# Mutating a nanobody against a bacterial isomerase

An arginine on one of the target's helices met tyrosines and acidic side chains from the starting nanobody. The target was 1-(5-phosphoribosyl)-5-[(5-phosphoribosylamino)methylideneamino] imidazole-4-carboxamide isomerase from Pseudomonadota.

Target: MRLFQGDFDRQTIYGKDPVALAGSYQTMGFSNLHIVDLDGARSGQQENQAIIRSIIDSSELAVQVGGGIRSAQQLESWLDAGVARVVIGSLAIIRPRLVSEWLVSYGPEKIVLALDVTLDETGTPQLATHGWTRPGNITLWQCIDTYLDVGLQHVLCTDISRDGAMTGPNIELYAQLIGKYPQIQLQASGGVRDINDLKALDRIGLPAAISGRALLDGKIDSTELTTFLPAA

Starting binder: QVQLVESGGGLVQVGGSLRLSCVVSGSFSTSSYIGWYRQAPGKRREMVADIDRFGFAEYAGSVKGRFTISRDNAKKTSYLQMNNVKPEDTGVYYCRLLSRRIYWGQGTQVTVSS

Computed backbone of the complex, before any changes:
Amino acid sequence: MRLFQGDFDRQTIYGKDPVALAGSYQTMGFSNLHIVDLDGARSGQQENQAIIRSIIDSSELAVQVGGGIRSAQQLESWLDAGVARVVIGSLAIIRPRLVSEWLVSYGPEKIVLALDVTLDETGTPQLATHGWTRPGNITLWQCIDTYLDVGLQHVLCTDISRDGAMTGPNIELYAQLIGKYPQIQLQASGGVRDINDLKALDRIGLPAAISGRALLDGKIDSTELTTFLPAA
Amino acid sequence: QVQLVESGGGLVQVGGSLRLSCVVSGSFSTSSYIGWYRQAPGKRREMVADIDRFGFAEYAGSVKGRFTISRDNAKKTSYLQMNNVKPEDTGVYYCRLLSRRIYWGQGTQVTVSS
């Protein structure tokens, strides 16, 4: 299982020395940065891209970015900055034909779909965002099936039904996703409390997890993380 | 290997109706978007209608309520029913398949006469 550094946000980008901070995560053994929440004023996007380019040029880190991406021009601009992947959230639900075109045009390896779900009373994962062009609720399964047709490769899935709960990640949901879609490079986000949650995710064969507050709060020490951070 | 063949184009009077067909041949997944795009002289190719594997359709605002797209997955065919046609509907109509690649047909001319 790969562990992505997920605490790198807009406040971090505008912080004292974001390039040095990224270098320190690489020294800890991270090979991937997950940077979301970059939607800001239009004047901020070029500055964010310059900082991200500096991180990429000064390190071996693979960077994936998300937040506020609504157009092909914005997506292309991030790819031109050298990011490994662009993270697409609610747009994947609101405008699925457009995002399908992007998967084909820019390559499925370049795009991550961030799909937030809530479980209904039968345990079926429902998408938290609904498109106005589709009647009724759209399940996670229907959404992924549509995108597999155009070569979907990367999914970031968050069970927001556990929002604010201290119950850890939804291991059962991720196990279902892995079993149902073995071709998907699944990323788990949110709910990691301690090293045992990471071990549980690794045990089910999860390809990737995004580190969150537990690492920042010191609940997982750096010696415990070496199991999930390759020696390269 | 994948080929799209449009048919049903031609001359139609203002307010009339026309039905376009697109047959997909070759090896492909039936799990894709199949749709219709048009190009008027001197203009860019624009989406007219598109339909996914579950039967959910999208329409350009200019054709909504007048055109209907459908698909028959068993026959690998898409249909565009054009009703109440207007002069601005004149153009070359292209079938598009959005799968792991984008495939285009050669196009069929639709001409709306007054």

That arginine was R97, with each chain numbered sequentially rather than by an antibody scheme. All structures and binding effects here came from computation, not measurement. Each round mutated the reference, meaning the best binder so far.

## Round 1: Y to D at position 33, R to Y at 96, L to M at 98

The predicted verdict on this variant was a severely impaired binder. In the reference, CDR1's Y33 lay against target R97 and S100. In CDR3, R96 formed a salt bridge with target E101, and L98 rested on target S100, E101 and V104. The variant could not be placed reliably, and no single mutation could be blamed.

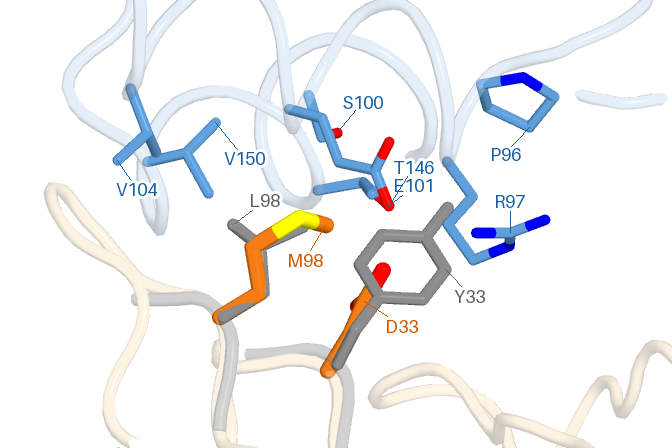
L to M at position 98 and Y to D at 33, overlaid on the earlier pose near target R97, S100 and E101, with old side chains gray, new ones orange and target residues blue. Each close-up shows one of several predicted models, with close polar atoms joined by dashes; some don't hold up in repeat predictions, and the text doesn't count them.

## Round 2: S to I at position 99

Per the model, isoleucine here greatly impaired recognition. CDR3's S99 had only grazed target V104, D149 and V150, yet the variant had no dependable pose. A bulky, branched side chain may not have fitted.

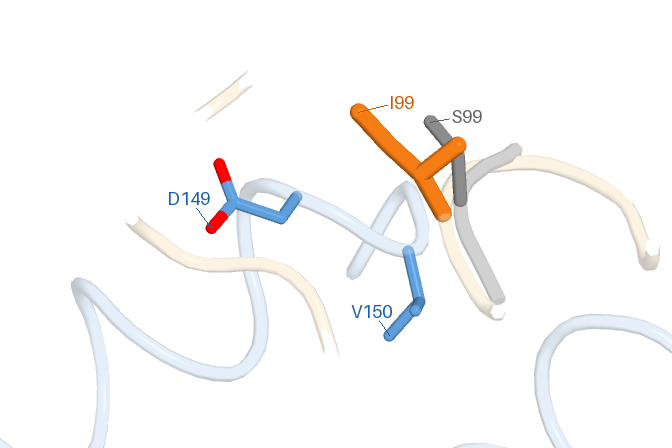
S to I at position 99, near target D149 and V150.

## Round 3: S to A at position 32

Alanine rendered the binder more potent in predicted binding and was kept. In CDR1, S32 had brushed target D149, while A32 also lightly reached T146 and V150. Binder R53 gained packing on target D145 and D149 and a salt bridge to D145. Removing the hydroxyl perhaps let the loops settle against this helix.

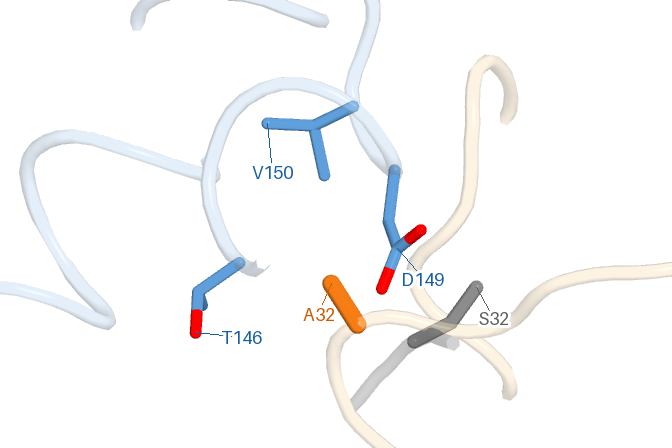
S to A at position 32, near target T146, D149 and V150.

## Round 4: R to K at position 53, F to Y at 54, F to G at 56, I to E at 102

For this variant, predicted affinity fell sharply. In CDR2, K53 kept only the salt bridge to target D149, Y54 loosened contact with target Q142, and G56 traded packing on target R134 for a backbone hydrogen bond to R97. CDR3's E102 scarcely reached target V104, where isoleucine had packed. A charge beside that nonpolar residue was a plausible cost, though it was not tested alone.

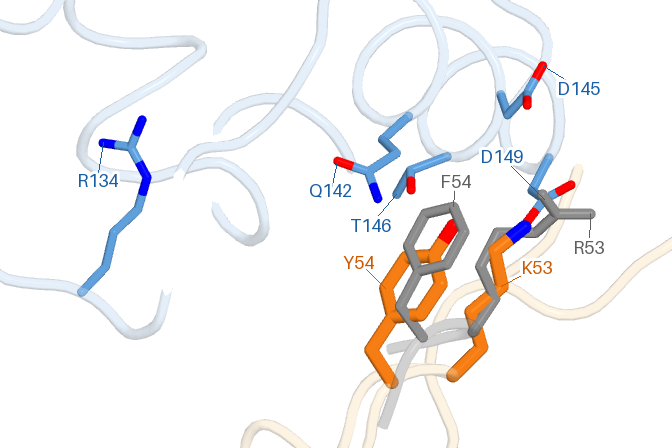
R to K at position 53 and F to Y at 54, near target Q142, D145 and D149.

## Round 5: F to V at position 28, T to I at 30, F to G at 56, R to G at 101

With these mutations, the modelled complex was about as stable as before, and the reference stood. I30 lost threonine's hydrogen bond to target D149, and G56 lost contact with target R134, while binder positions 28 and 101 remained peripheral. A new salt bridge from binder D50 to target R97 may have compensated.

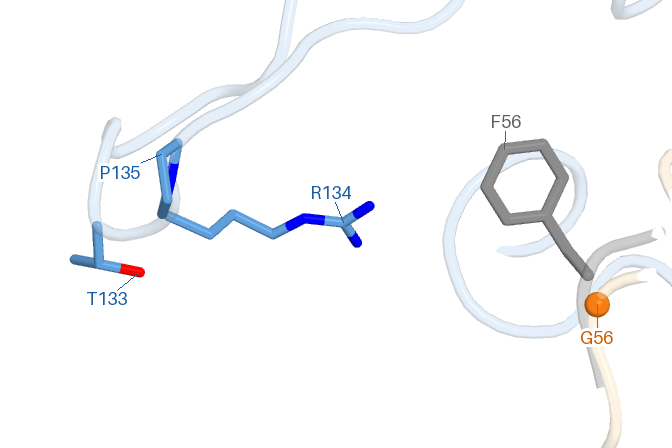
F to G at position 56, near target R134 and P135.

## Round 6: T to S at position 30, R to K at 53, F to Y at 54

With these mutations present, the predicted hold tightened, giving a new reference. S30 preserved the hydrogen bond to target D149. K53 paired with that aspartate and hydrogen-bonded to the backbone of target D145, while Y54 made only glancing contacts. The contacts did not clearly explain the gain, but it suggested that K53 and Y54 alone had not caused round 4's loss.

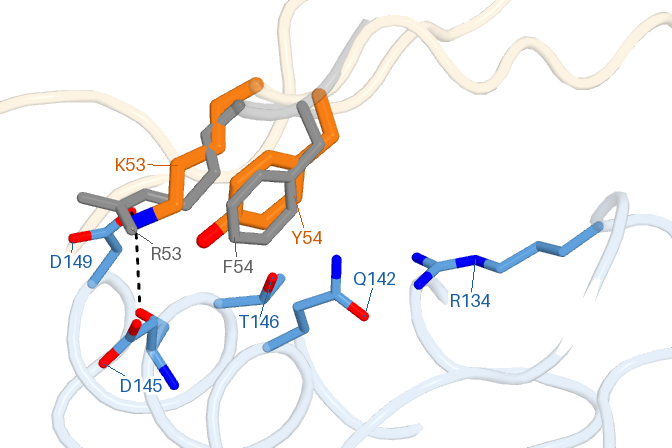
R to K at position 53 and F to Y at 54, beside target Q142, D145, T146 and D149.

## Round 7: S to G at position 99

The computed verdict on glycine was an equivalent binder, and the reference stood. Like serine, it skimmed target V104, D149 and V150, so the hydroxyl appeared dispensable.

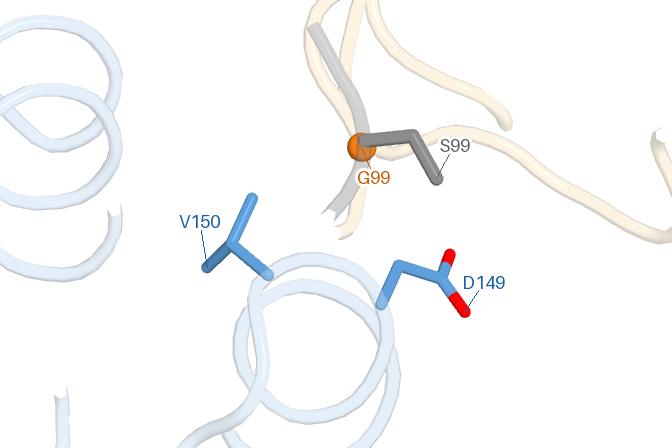
S to G at position 99, near target D149 and V150.

## Round 8: S to D at position 99

Per the model, aspartate probably impaired recognition. Its light contacts matched serine's, but binder Y33 and K53 lost their hydrogen bonds to the target backbone. Extra bulk or repulsion from target D149 may have shifted the binder.

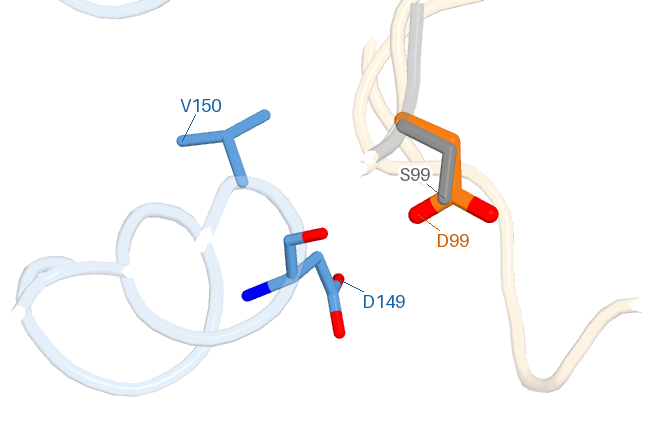
S to D at position 99, near target D149 and V150.

## Round 9: Y to T at position 33, R to K at 96, S to G at 99, R to M at 101

These mutations rendered predicted binding far weaker, and no reliable pose emerged. G99 had been harmless alone, and binder R101 hardly met the target. Suspicion therefore fell on losing Y33's ring against target R97 and S100, or altering R96's salt bridge to target E101.

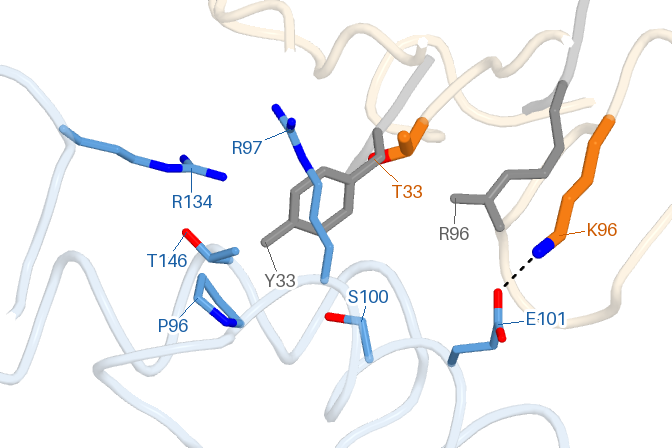
Y to T at position 33 and R to K at 96, near target R97, S100 and E101.

## Round 10: F to V at position 28, S to G at 30, S to G at 99, I to T at 102

For this variant, predicted affinity rose, and it became the reference. V28 made no lasting contact and G99 still touched lightly. G30 gave up a hydrogen bond to target D149, and T102 eased off target V104. However, binder S31's backbone now hydrogen-bonded to target D149, Y54 to target D145, and K53 packed against target T146. Glycine's flexibility may have allowed this rearrangement, though no mutation could be credited individually.

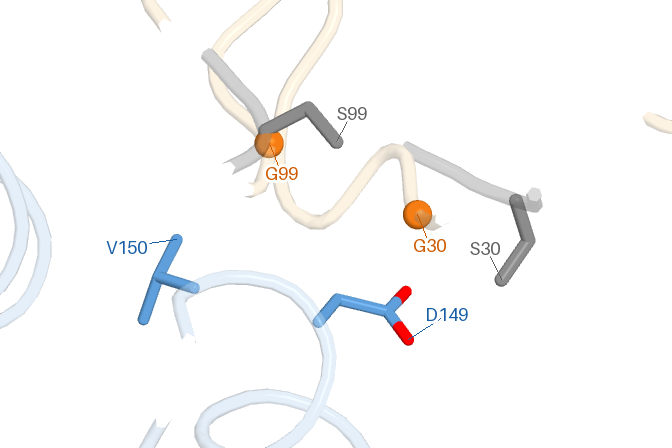
S to G at positions 99 and 30, near target D149 and V150.

## Round 11: A to L at position 32, Y to F at 33, F to A at 56, E to Y at 58

Once the binder acquired these mutations, the modelled complex was far less stable. L32 added packing on target V150, but F33, lacking a hydroxyl, lost the hydrogen bond to target R97's backbone. Y58 gave up glutamate's salt bridge to that arginine, and A56 lost contact with target R134 and I138. Weaker polar pairing around R97 plausibly contributed.

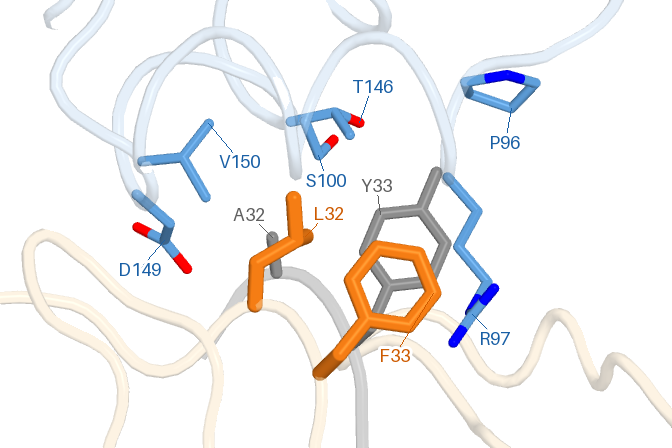
A to L at position 32 and Y to F at 33, near target R97, S100, T146 and V150.

## Round 12: S to R at position 31, K to N at 53, G to V at 99

With these mutations present, the predicted hold loosened greatly. Target D149 lost both the backbone hydrogen bond from binder position 31 and the salt bridge from 53, which neutral asparagine could not supply. V99 touched only lightly, but its branching echoed round 2's isoleucine and may have added strain.

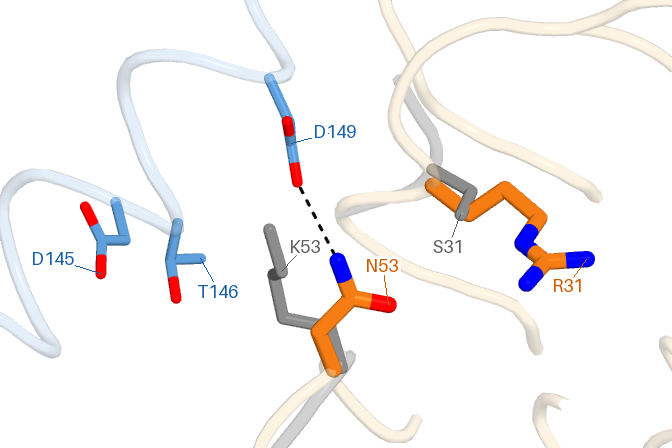
K to N at position 53 and S to R at 31, near target D145, T146 and D149.

## Round 13: F to D at position 56

The predicted verdict on aspartate was a much poorer binder. F56 had rested against target R134 and I138, whereas D56 formed a salt bridge with target R97. Binder Y33 and Y37 lost their hydrogen bonds to that arginine. Since glycine had been tolerated in round 5, the new charge seemed likelier to be at fault than the missing ring.

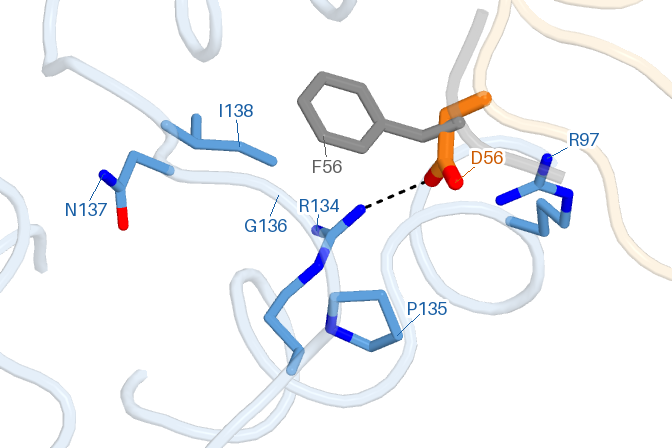
F to D at position 56, near target R97, R134 and I138.

## Round 14: G to S at position 99, R to G at 101, T to I at 102

Per the model, these mutations probably left recognition intact, and the reference stood. S99 and G101 stayed at the margins. I102 regained packing on target V104, perhaps offset by binder R100 losing its packing on target V150.

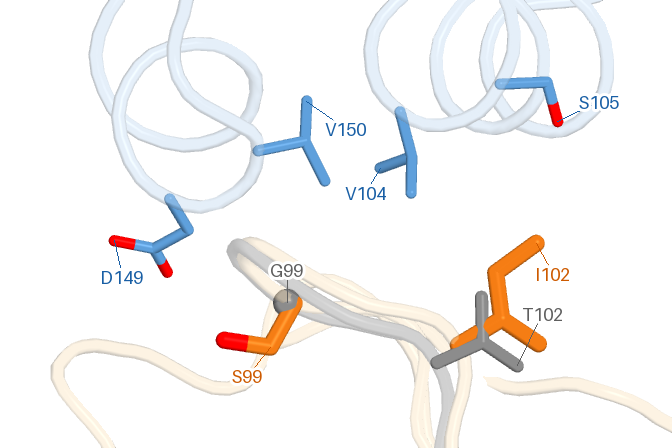
G to S at position 99 and T to I at 102, near target V104, D149 and V150.

## Round 15: Y to F at position 54

Phenylalanine rendered predicted binding neither stronger nor weaker, and tyrosine was retained. The ring still lay against target Q142 and D145, so the lost hydrogen bond to D145 apparently mattered little.

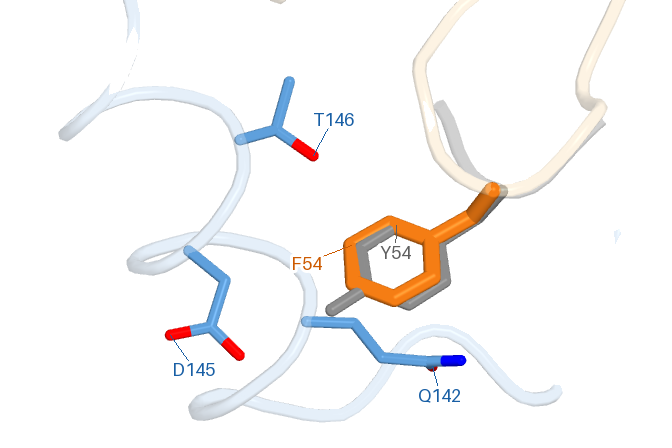
Y to F at position 54, near target Q142, D145 and T146.

## The final design

The best design came from round 10, with predicted binding far better than at the start. Its changed residues were V28, G30, A32, K53, Y54, G99 and T102.

Final binder: QVQLVESGGGLVQVGGSLRLSCVVSGSVSGSAYIGWYRQAPGKRREMVADIDKYGFAEYAGSVKGRFTISRDNAKKTSYLQMNNVKPEDTGVYYCRLLGRRTYWGQGTQVTVSS

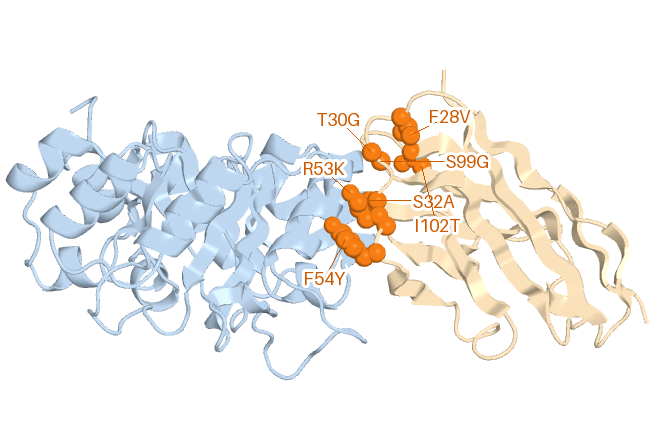
The final complex, with the target pale blue, the binder pale orange and side chains differing from the start as orange spheres.

## What this target wanted

The predictions favored surrounding target R97 with binder Y33, framework Y37 and acidic E58. Binder R96 paired with target E101, D52 paired with target R134, and nonpolar L98 covered target V104 and V150, although none of these was tested alone.

Along the target helix bearing D145 and D149, they favored a binder with alanine at 32, a positive side chain at 53 and an aromatic ring at 54. The backbones of binder S31 and R100 also hydrogen-bonded to target D149. Binder positions 28 and 101 appeared permissive.

The clearest predicted liabilities were aspartate at binder position 56 and branched or acidic side chains at 99, where glycine or serine fitted best.